# An antibody Fv against ribosomal protein uL23

Target, large ribosomal subunit protein uL23 of *Helicobacter pylori*: MADIMDIKSILYTEKSLGLQEKGVLVVQTAQNVTKNQLKEVFKTYFGFEPLKINSLKQEGKVKRFRGKLGQRKSFKKFYVKVPEGASIAALGA

Starting Fv: VH: QVQLVQSGAEVKKPGASVKVSCKASGYTFTNYLLHWVRQAPGQGLEWIGYIHPKDGTTYYNQKFKNRVTMTRDTSTSTAYMELSRLRSEDTAVYYCARYYFSVENPGITFDIWGQGTTLTVSS VL: DIQMTQSPSSLSASVGDRVTITCKASQSFNEFLSLFVNWYQQKPGKAPKLLIYAASSLASGVPSRFSGSGSGTDFTLTISPVQAEDFATYYCQQLASLPFTFGAGTKLELK

Predicted starting complex, target first:
């Protein structure tokens, strides 16, 4: 069973309202998370089953800054299509 | 207006069962998880579990797994929690609460609560 | 299970005071999951009322004298200045891991 602790972030791309209106979330996870595990997390913790999940491996960038070789923190990025009417609406509050 | 209205107080003997209802109005019942939380007299809050109203799937706190059943009727926008084999320590106020995940200001809320249903279990 | 240890258990204050209530999680949350801590106010005979969600965001209709902060293991609710209507019991809650758990509560009393 997937653990919500494996989610690193939920991000918006630019114009997050536009993506939200199209029902797409950008989710970063630990490297070992699978699509099926992420589905389970959404269903169990967030109350809806994604319509579709596309994955993209996000390699850490190697950067050199003042003689230090940058390290990478590998994570997975998922594009998660949520059903219309899912409880992710803006927070009017 | 958005509200959750619960059934009235119950008095039960040990070993009996109770079924509490929670009627939703003012929002789309099937779009939000409904959680159940209880509070024993003078005590804090304890999470019991939830039901997903759209498909009826449930998740129970292991403390209650073999004694709790959550159901719903989408035609009346009503959720139910049944607790069986009651003990005196089940004496509490039982709340239903609406849950949703906010993406724009990320976080999870129990923003709307029912008024509570008092259960007294005594011999 | 994640335990939320809330302190103090009770607190006396006068109107106009600044009060701080703390909650400590039994394991550290990453930066994302630190956003899944809520604070509630509860008055006798009433359901809890959401005050703070996402560790620091005010719920709708909640006055700005309430504020929340924290990450990792340490979370705080601050009330400044305390008003007469703020005498109540306050609970923290983690929603980062099932089962969801609450702190034991802090009763804020008039001095």
């Amino acid at each position: 069973m997937a653990d919500i602790m494996d989610i690193k972030s939920i991000l918006y791309t630019e114009k997050s309202l536009g993506l939200q209106e199209k029902g797409v979330l950008v989710v970063q996870t630990a490297q070992n998370v699978t699509k099926n595990q992420l589905k389970e997390v959404f269903k169990t913790y967030f109350g809806f089953e994604p319509l579709k999940i596309n994955s993209l491996k996000q390699e850490g960038k190697v950067k050199r800054f003042r003689g230090k070789l940058g390290q990478r923190k590998s994570f997975k990025k998922f594009y998660v299509k949520v059903p219309e009417g899912a409880s992710i609406a803006a927070l009017g509050a | 207006q958005v509200q959750l209205v619960q059934s009235g107080a119950e008095v039960k003997k040990p070993g009996a069962s109770v079924k509490v209802s929670c009627k939703a109005s003012g929002y789309t019942f099937t779009n939000y998880l409904l959680h159940w939380v209880r509070q024993a007299p003078g005590q804090g809050l304890e999470w019991i579990g939830y039901i997903h109203p759209k498909d009826g799937t449930t998740y129970y706190n292991q403390k209650f797994k073999n004694r709790v059943t959550m159901t719903r009727d989408t035609s009346t926008s009503t959720a139910y929690m049944e607790l069986s084999r009651l003990r005196s320590e089940d004496t509490a106020v039982y709340y239903c609460a609406r849950y949703y995940f906010s993406v724009e200001n990320p976080g999870i809320t129990f923003d709307i609560w029912g008024q509570g249903t008092t259960l007294t279990v005594s011999s | 299970d994640i335990q939320m240890t809330q302190s103090p258990s009770s607190l006396s204050a006068s109107v106009g005071d600044r009060v701080t209530i703390t909650c400590k999680a039994s394991q550290s949350f990453n930066e994302f999951l630190s956003l899944f801590v809520n604070w509630y106010q509860q008055k006798p005979g009433k359901a809890p009322k959401l005050l703070i969600y996402a560790a620091s965001s005010l719920a709708s209709g909640v006055p700005s004298r309430f504020s929340g902060s924290g990450s990792g293991t340490d979370f705080t609710l601050t009330i400044s200045p305390v008003q007469a209507e703020d005498f109540a019991t306050y609970y923290c809650q983690q929603l980062a891991s099932l089962p969801f758990t609450f702190g034991a509560g802090t009763k804020l009393e008039l001095k």

The site combines a helical stretch and adjoining loop of the target (K43 to E49), its N-terminal region (I4 to Y12) and its C-terminal tail, from G85 onward. It offers both hydrophobic side chains and backbone groups available for hydrogen bonding.

Binder residues are marked HC or LC for the heavy or light chain, each numbered sequentially rather than by an antibody scheme. Each mutant is compared with the parent, the best design so far. Nothing here has been assayed: structures and effects on binding are all a model's predictions.

## Mutant 1

HC V103K and HC N105F in CDR-H3, with LC S28M in CDR-L1, leave the modelled likelihood of binding about the same. In the parent, HC V103 sits against target Y12, L25 and I88, while the other two positions contribute little contact. Lysine seems ill suited to that hydrophobic patch, but the mutant cannot be placed reliably enough to tell.

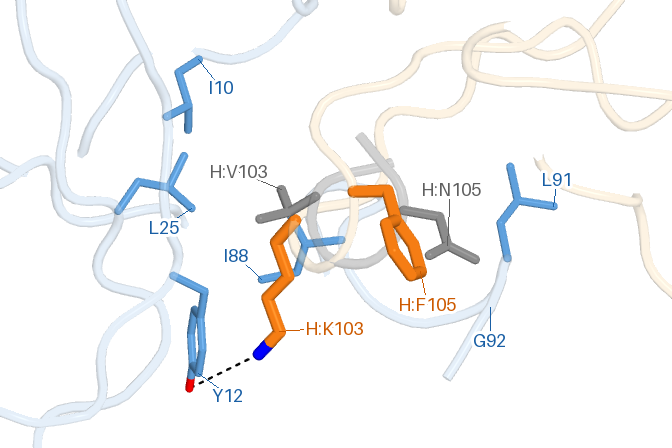
HC V103K and HC N105F near target Y12, L25 and I88, with old side chains gray, new ones orange and target residues blue. Only one of the repeated predictions is pictured each time, with dashes for its possible hydrogen bonds; the text follows the consensus of the predictions, so the two can differ.

## Mutant 2

With HC Y32N and HC L33T in CDR-H1 and HC T57D in CDR-H2, the Fv is less likely to bind, by the model. Originally HC Y32 rests on target S87 and HC L33 on target G47, while HC T57 has no stable partner. The new binding geometry is uncertain, and no single mutation can be blamed.

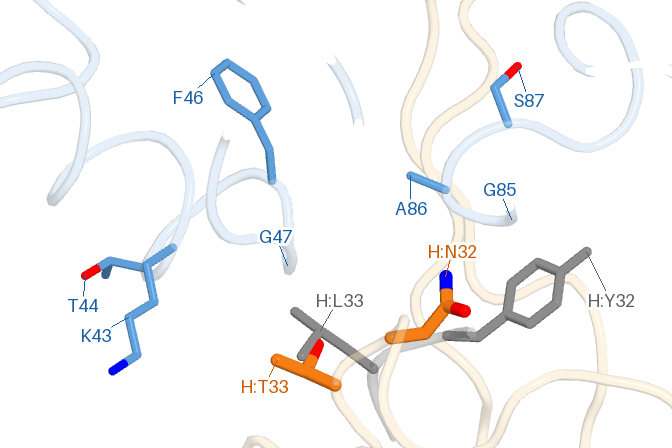
HC L33T and HC Y32N beside target G47 and S87.

## Mutant 3

Combining HC N31S, HC L33T and LC L33W makes predicted binding neither more nor less likely. The parent's HC N31 hydrogen-bonds to the backbone of target G85, and LC L33 in CDR-L1 covers target I4 and M5. How the bulkier tryptophan fits is unresolved.

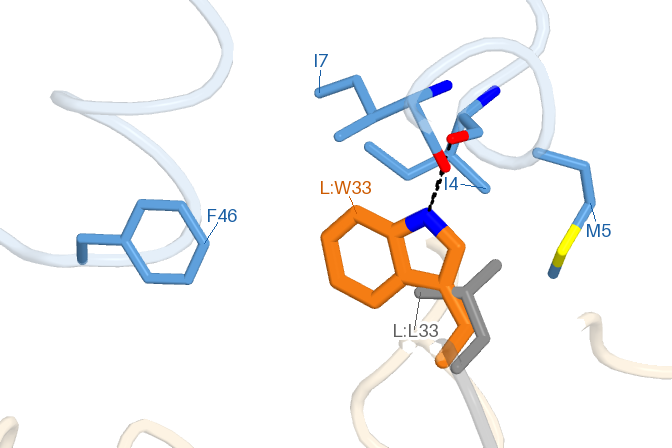
LC L33W beside target I4 and M5.

## Mutant 4

HC L33T alone is about as likely to bind as the parent, by the model. The leucine against target G47 gives way to a smaller, more polar residue at no apparent cost, though no dependable structure shows its contacts.

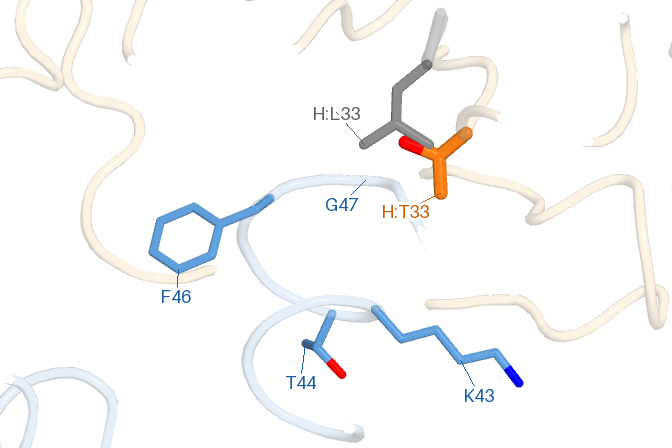
HC L33T near target F46 and G47.

## Mutant 5

HC V103I, HC E104Y and LC F36I together leave the predicted chance of binding essentially unchanged. The Fv shifts: HC I103 keeps target L25 but exchanges Y12 and I88 for Q20, G23, V82 and S87. HC 104 loses its backbone hydrogen bond to target Y12 and meets Q20, and LC 36 leaves target F46. New hydrogen bonds to the target backbone at G85 and K43 may compensate.

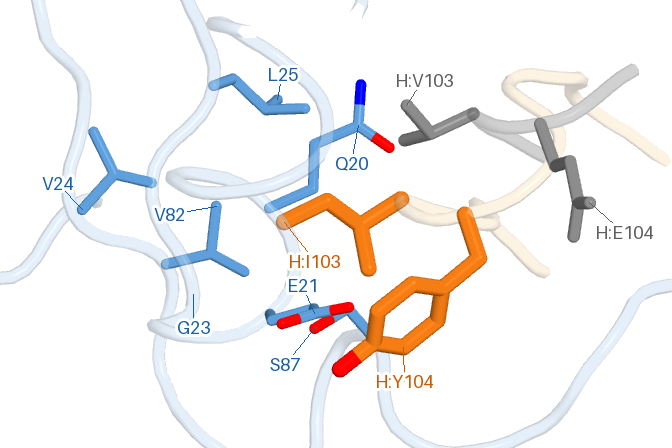
HC V103I and HC E104Y among target Q20, G23, L25 and V82.

## Mutant 6

The model finds HC N31Q and HC L33S, with LC A96I in CDR-L3, less likely to bind. The original HC residues engage target G85 and G47, while LC A96 grazes target I4 and Y45. With no trustworthy placement of the mutant, the cause stays open. The starting Fv is still the parent.

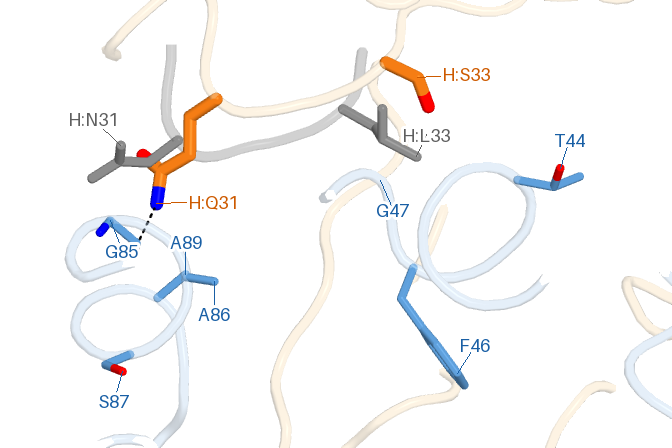
HC N31Q and HC L33S near target G47 and G85.

## Mutant 7

HC Y32N, with HC Y100F and HC P106I in CDR-H3, is more likely to bind, by the model, and becomes the parent. HC 32 gives up target S87, but HC F100 lies along target I88 to L91, whereas the tyrosine only brushed S87. HC I106 reaches target I10, which proline did not, and HC F101 adds target F48. Broader hydrophobic burial plausibly explains the gain, although the mutations' shares cannot be separated.

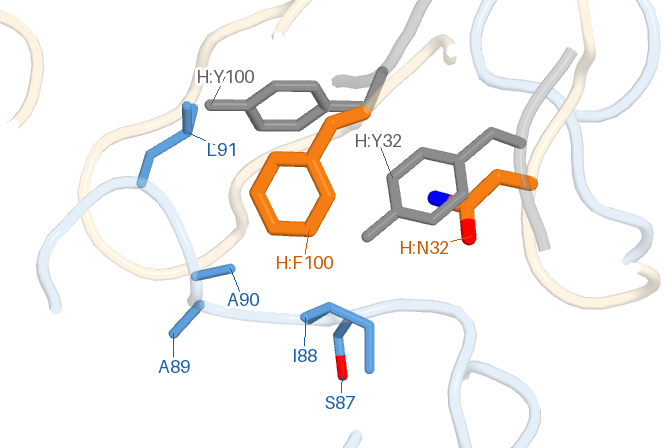
HC Y100F and HC Y32N beside target S87 to L91.

## Mutant 8

HC H52Q in CDR-H2 hardly alters the computed likelihood of binding. Histidine's packing against target K43 and G47 is replaced by a hydrogen bond to the G47 backbone. HC F101 gains backbone bonds to the target's tail while HC T109 loses target L91, so the exchanges appear to cancel.

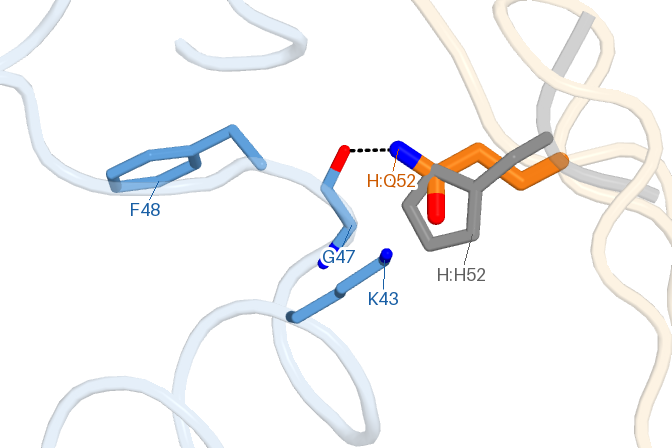
HC H52Q near target K43, G47 and F48.

## Mutant 9

HC I108V in CDR-H3 makes binding more likely, by the model, and is carried forward. Both side chains rest against target F46, so the contacts do not explain the gain. Valine, one carbon smaller, may simply fit more comfortably beside the ring.

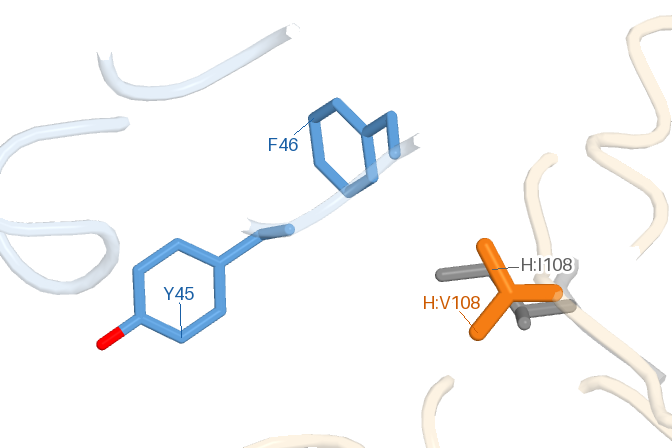
HC I108V beside target Y45 and F46.

## Mutant 10

A mutant carrying HC H52Y, HC Y99M and LC A96V is predicted to be about as likely to bind as the parent. HC Y52 reaches target E49, moving this position's hydrogen bond from the K43 backbone to that of E49. HC M99 in CDR-H3 lies on target F46 and G47 but cannot keep tyrosine's bond to the Y45 backbone, and LC V96 stays peripheral. Gains and losses seem balanced, and the parent stands.

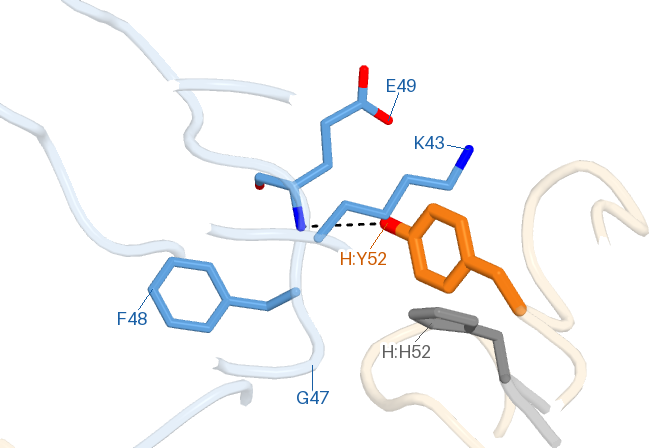
HC H52Y near target K43 and E49.

## Mutant 11

When HC H52Y and HC Y99M are joined by HC E104Y, the Fv is less likely to bind, by the model. HC Y52 again bonds to the target E49 backbone, and HC Y104 meets target Y12 and A90, where glutamate made little contact. However, HC M99 now only skims the target, and HC Y50 loses its bond to the target T44 backbone, as it also does in mutant 10. Looser packing around target F46 may outweigh the additions.

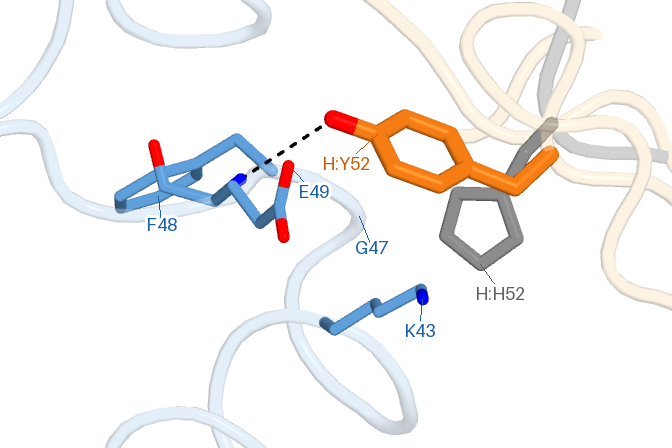
HC H52Y with target K43, G47, F48 and E49.

## Mutant 12

LC S57I in CDR-L2 leaves modelled binding about equally likely. Neither residue holds a contact with the target, so the added hydrophobic surface seems to have no partner.

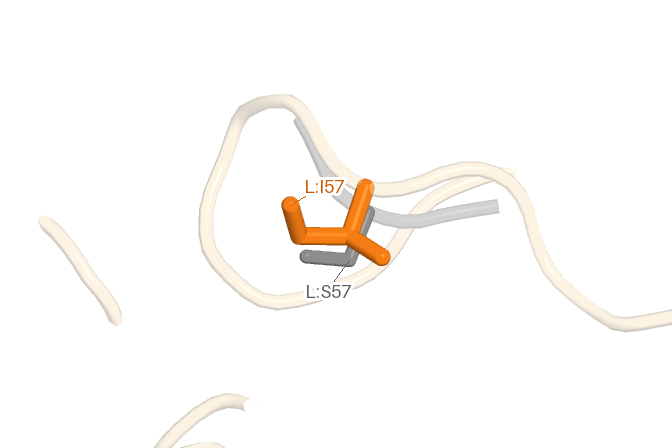
LC S57I, with no target residue close enough to draw.

## Mutant 13

On its own, LC A96V makes no appreciable difference to the predicted chance of binding. Alanine grazes target I4 and Y45, and valine adds only a glancing contact with M5. The mutation is not kept.

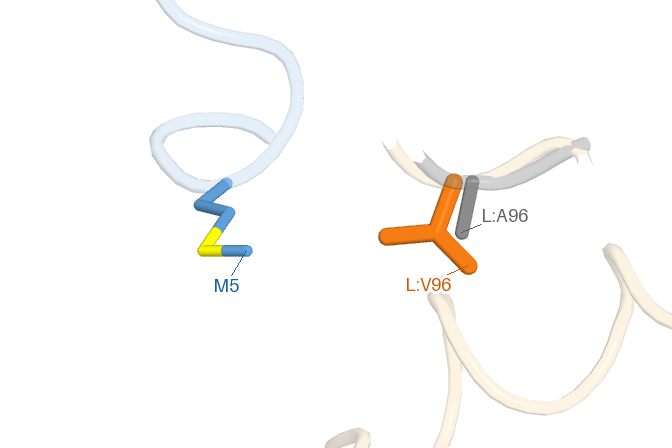
LC A96V near target M5.

## Mutant 14

HC L33T, HC H52Y and HC E104Y give an Fv that is more likely to bind, by the model, and it becomes the parent. HC T33 keeps the packing on target G47 and adds a backbone-to-backbone hydrogen bond. HC Y52 spans target K43, F48 and E49, bonding to the E49 backbone, while HC Y104 covers target Y12, A89 and A90.

This set differs from mutant 11 only in having HC L33T instead of HC Y99M. Since HC L33T was neutral in the starting Fv, the benefit probably depends on the combination.

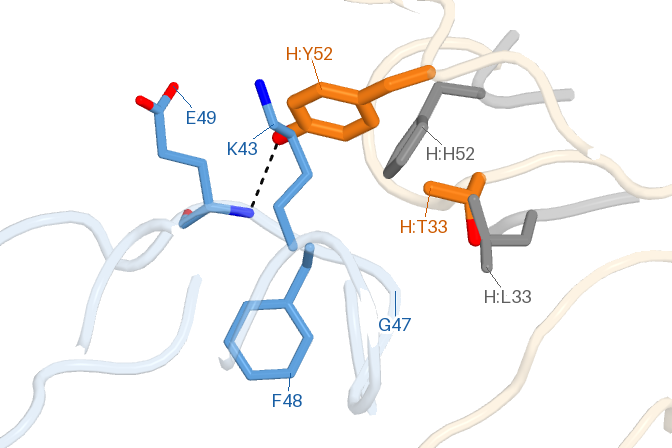
HC H52Y and HC L33T against target K43, G47, F48 and E49.

## Mutant 15

With HC N31G, HC T109M and LC A96V, computed binding is about as likely as before. Glycine gives up the packing of HC N31 on target A86, while HC M109 in CDR-H3 finds a new partner in target L91 and LC V96 remains marginal. HC N32 bonds to target S87 instead of A86, and a salt bridge from HC K54 to target E49 disappears. Contacts seem merely redistributed.

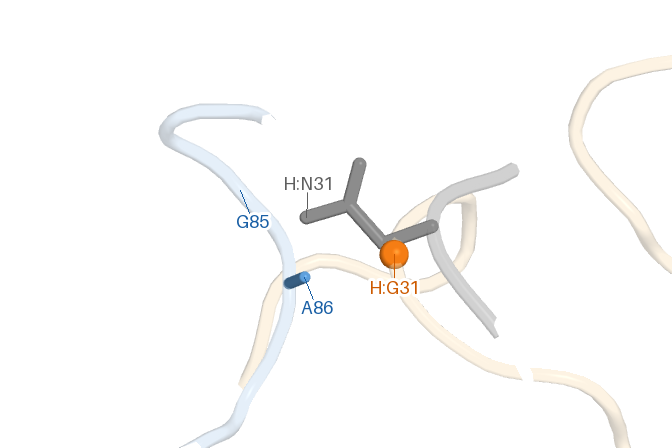
HC N31G beside target G85 and A86.

## Mutant 16

The model judges HC N31S, HC T57D and HC F100Y about as likely to bind as the parent, which is retained. HC D57 turns a hydrogen bond with target K43 into a salt bridge. HC S31 and HC Y100 bond to the target backbone at G85 and I88, where their predecessors only packed against the tail. The cost of desolvating these groups, and loss of the bridge from HC K54 to target E49, may offset the additions.

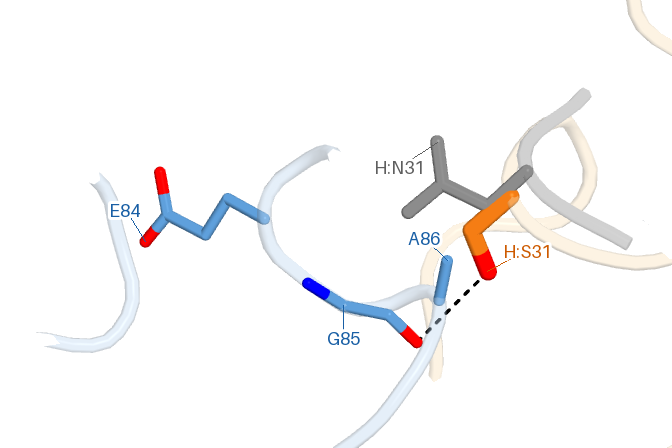
HC N31S beside target E84, G85 and A86.

## Mutant 17

HC F100H, HC V108I and LC A96W make binding less likely, by the model. HC H100 keeps phenylalanine's contact with target S87 and I88 and adds hydrogen bonds along the tail's backbone. HC I108 still meets target F46, and LC W96 gains no firm contact. Elsewhere, HC Y50 loses target T44 and LC L33 loses target M5. Those losses, or the reversal of mutant 9, could account for the decline.

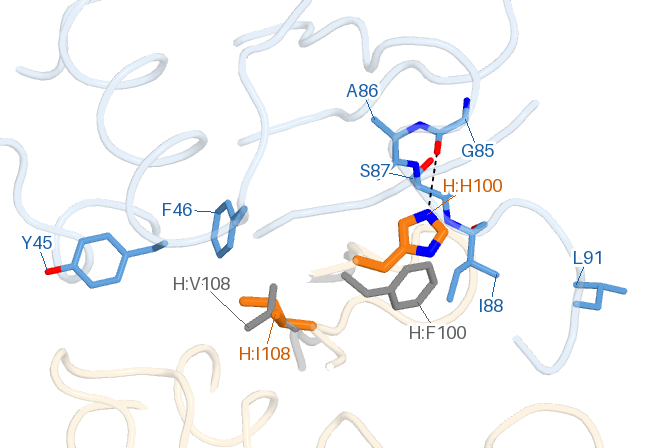
HC F100H and HC V108I with target F46, S87 and I88.

## Mutant 18

HC Y99M, HC S102D and LC A96V are slightly more likely to bind, by the model, and are kept. HC M99 retains target F46 and G47 but relinquishes Y45. HC D102 in CDR-H3 settles against target L91, which serine only brushed, while LC V96 touches the target lightly. The contacts offer no clear reason for this small gain.

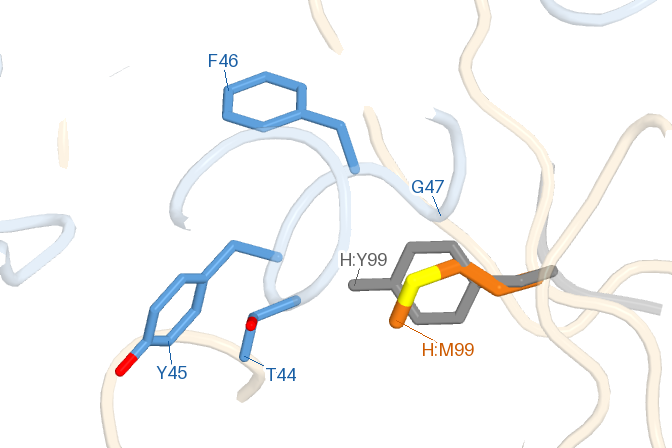
HC Y99M beside target Y45, F46 and G47.

## The resulting Fv

Mutant 18 is the best design overall: VH: QVQLVQSGAEVKKPGASVKVSCKASGYTFTNNTLHWVRQAPGQGLEWIGYIYPKDGTTYYNQKFKNRVTMTRDTSTSTAYMELSRLRSEDTAVYYCARMFFDVYNIGVTFDIWGQGTTLTVSS VL: DIQMTQSPSSLSASVGDRVTITCKASQSFNEFLSLFVNWYQQKPGKAPKLLIYAASSLASGVPSRFSGSGSGTDFTLTISPVQAEDFATYYCQQLVSLPFTFGAGTKLELK

It carries HC Y32N, L33T, H52Y, Y99M, Y100F, S102D, E104Y, P106I and I108V, plus LC A96V. By the model, it is far more likely to bind than the starting Fv, although its interface is predicted with only moderate confidence.

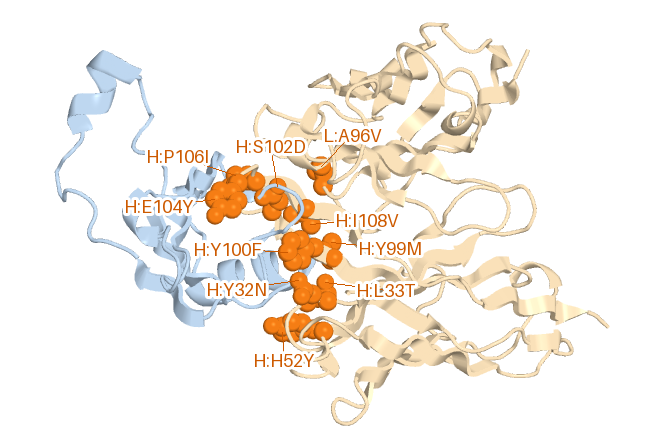
The final complex, with the target pale blue, the binder pale orange and mutated side chains as orange spheres.

## What uL23 asks of a binder

The predictions favor a largely hydrophobic CDR-H3. HC F100 follows the target's tail, HC F101 meets target L25, F46 and F48, HC V103 and HC Y104 cover target Y12, and HC I106 reaches target I10. Against target F46, valine is preferred to isoleucine at HC 108, the only gain traced to a single mutation. LC F32, L33, F36, L98 and F100 extend this nonpolar surface over the target's N-terminal region, Y45 and F46.

Around that core, the favored design pairs a small HC T33 with an aromatic HC Y52, bonding to the target backbone at G47 and E49. HC Y50 hydrogen-bonds to target T44, while acidic HC D55 and polar HC T57 answer target K43.

The predictions give no reason to add bulk at peripheral positions such as LC 57, to go beyond valine at LC 96, or to replace HC F100 with a polar ring for the sake of hydrogen bonds. They also favor judging mutations in combination, since HC H52Y, HC Y99M and HC E104Y each appear in both gains and losses.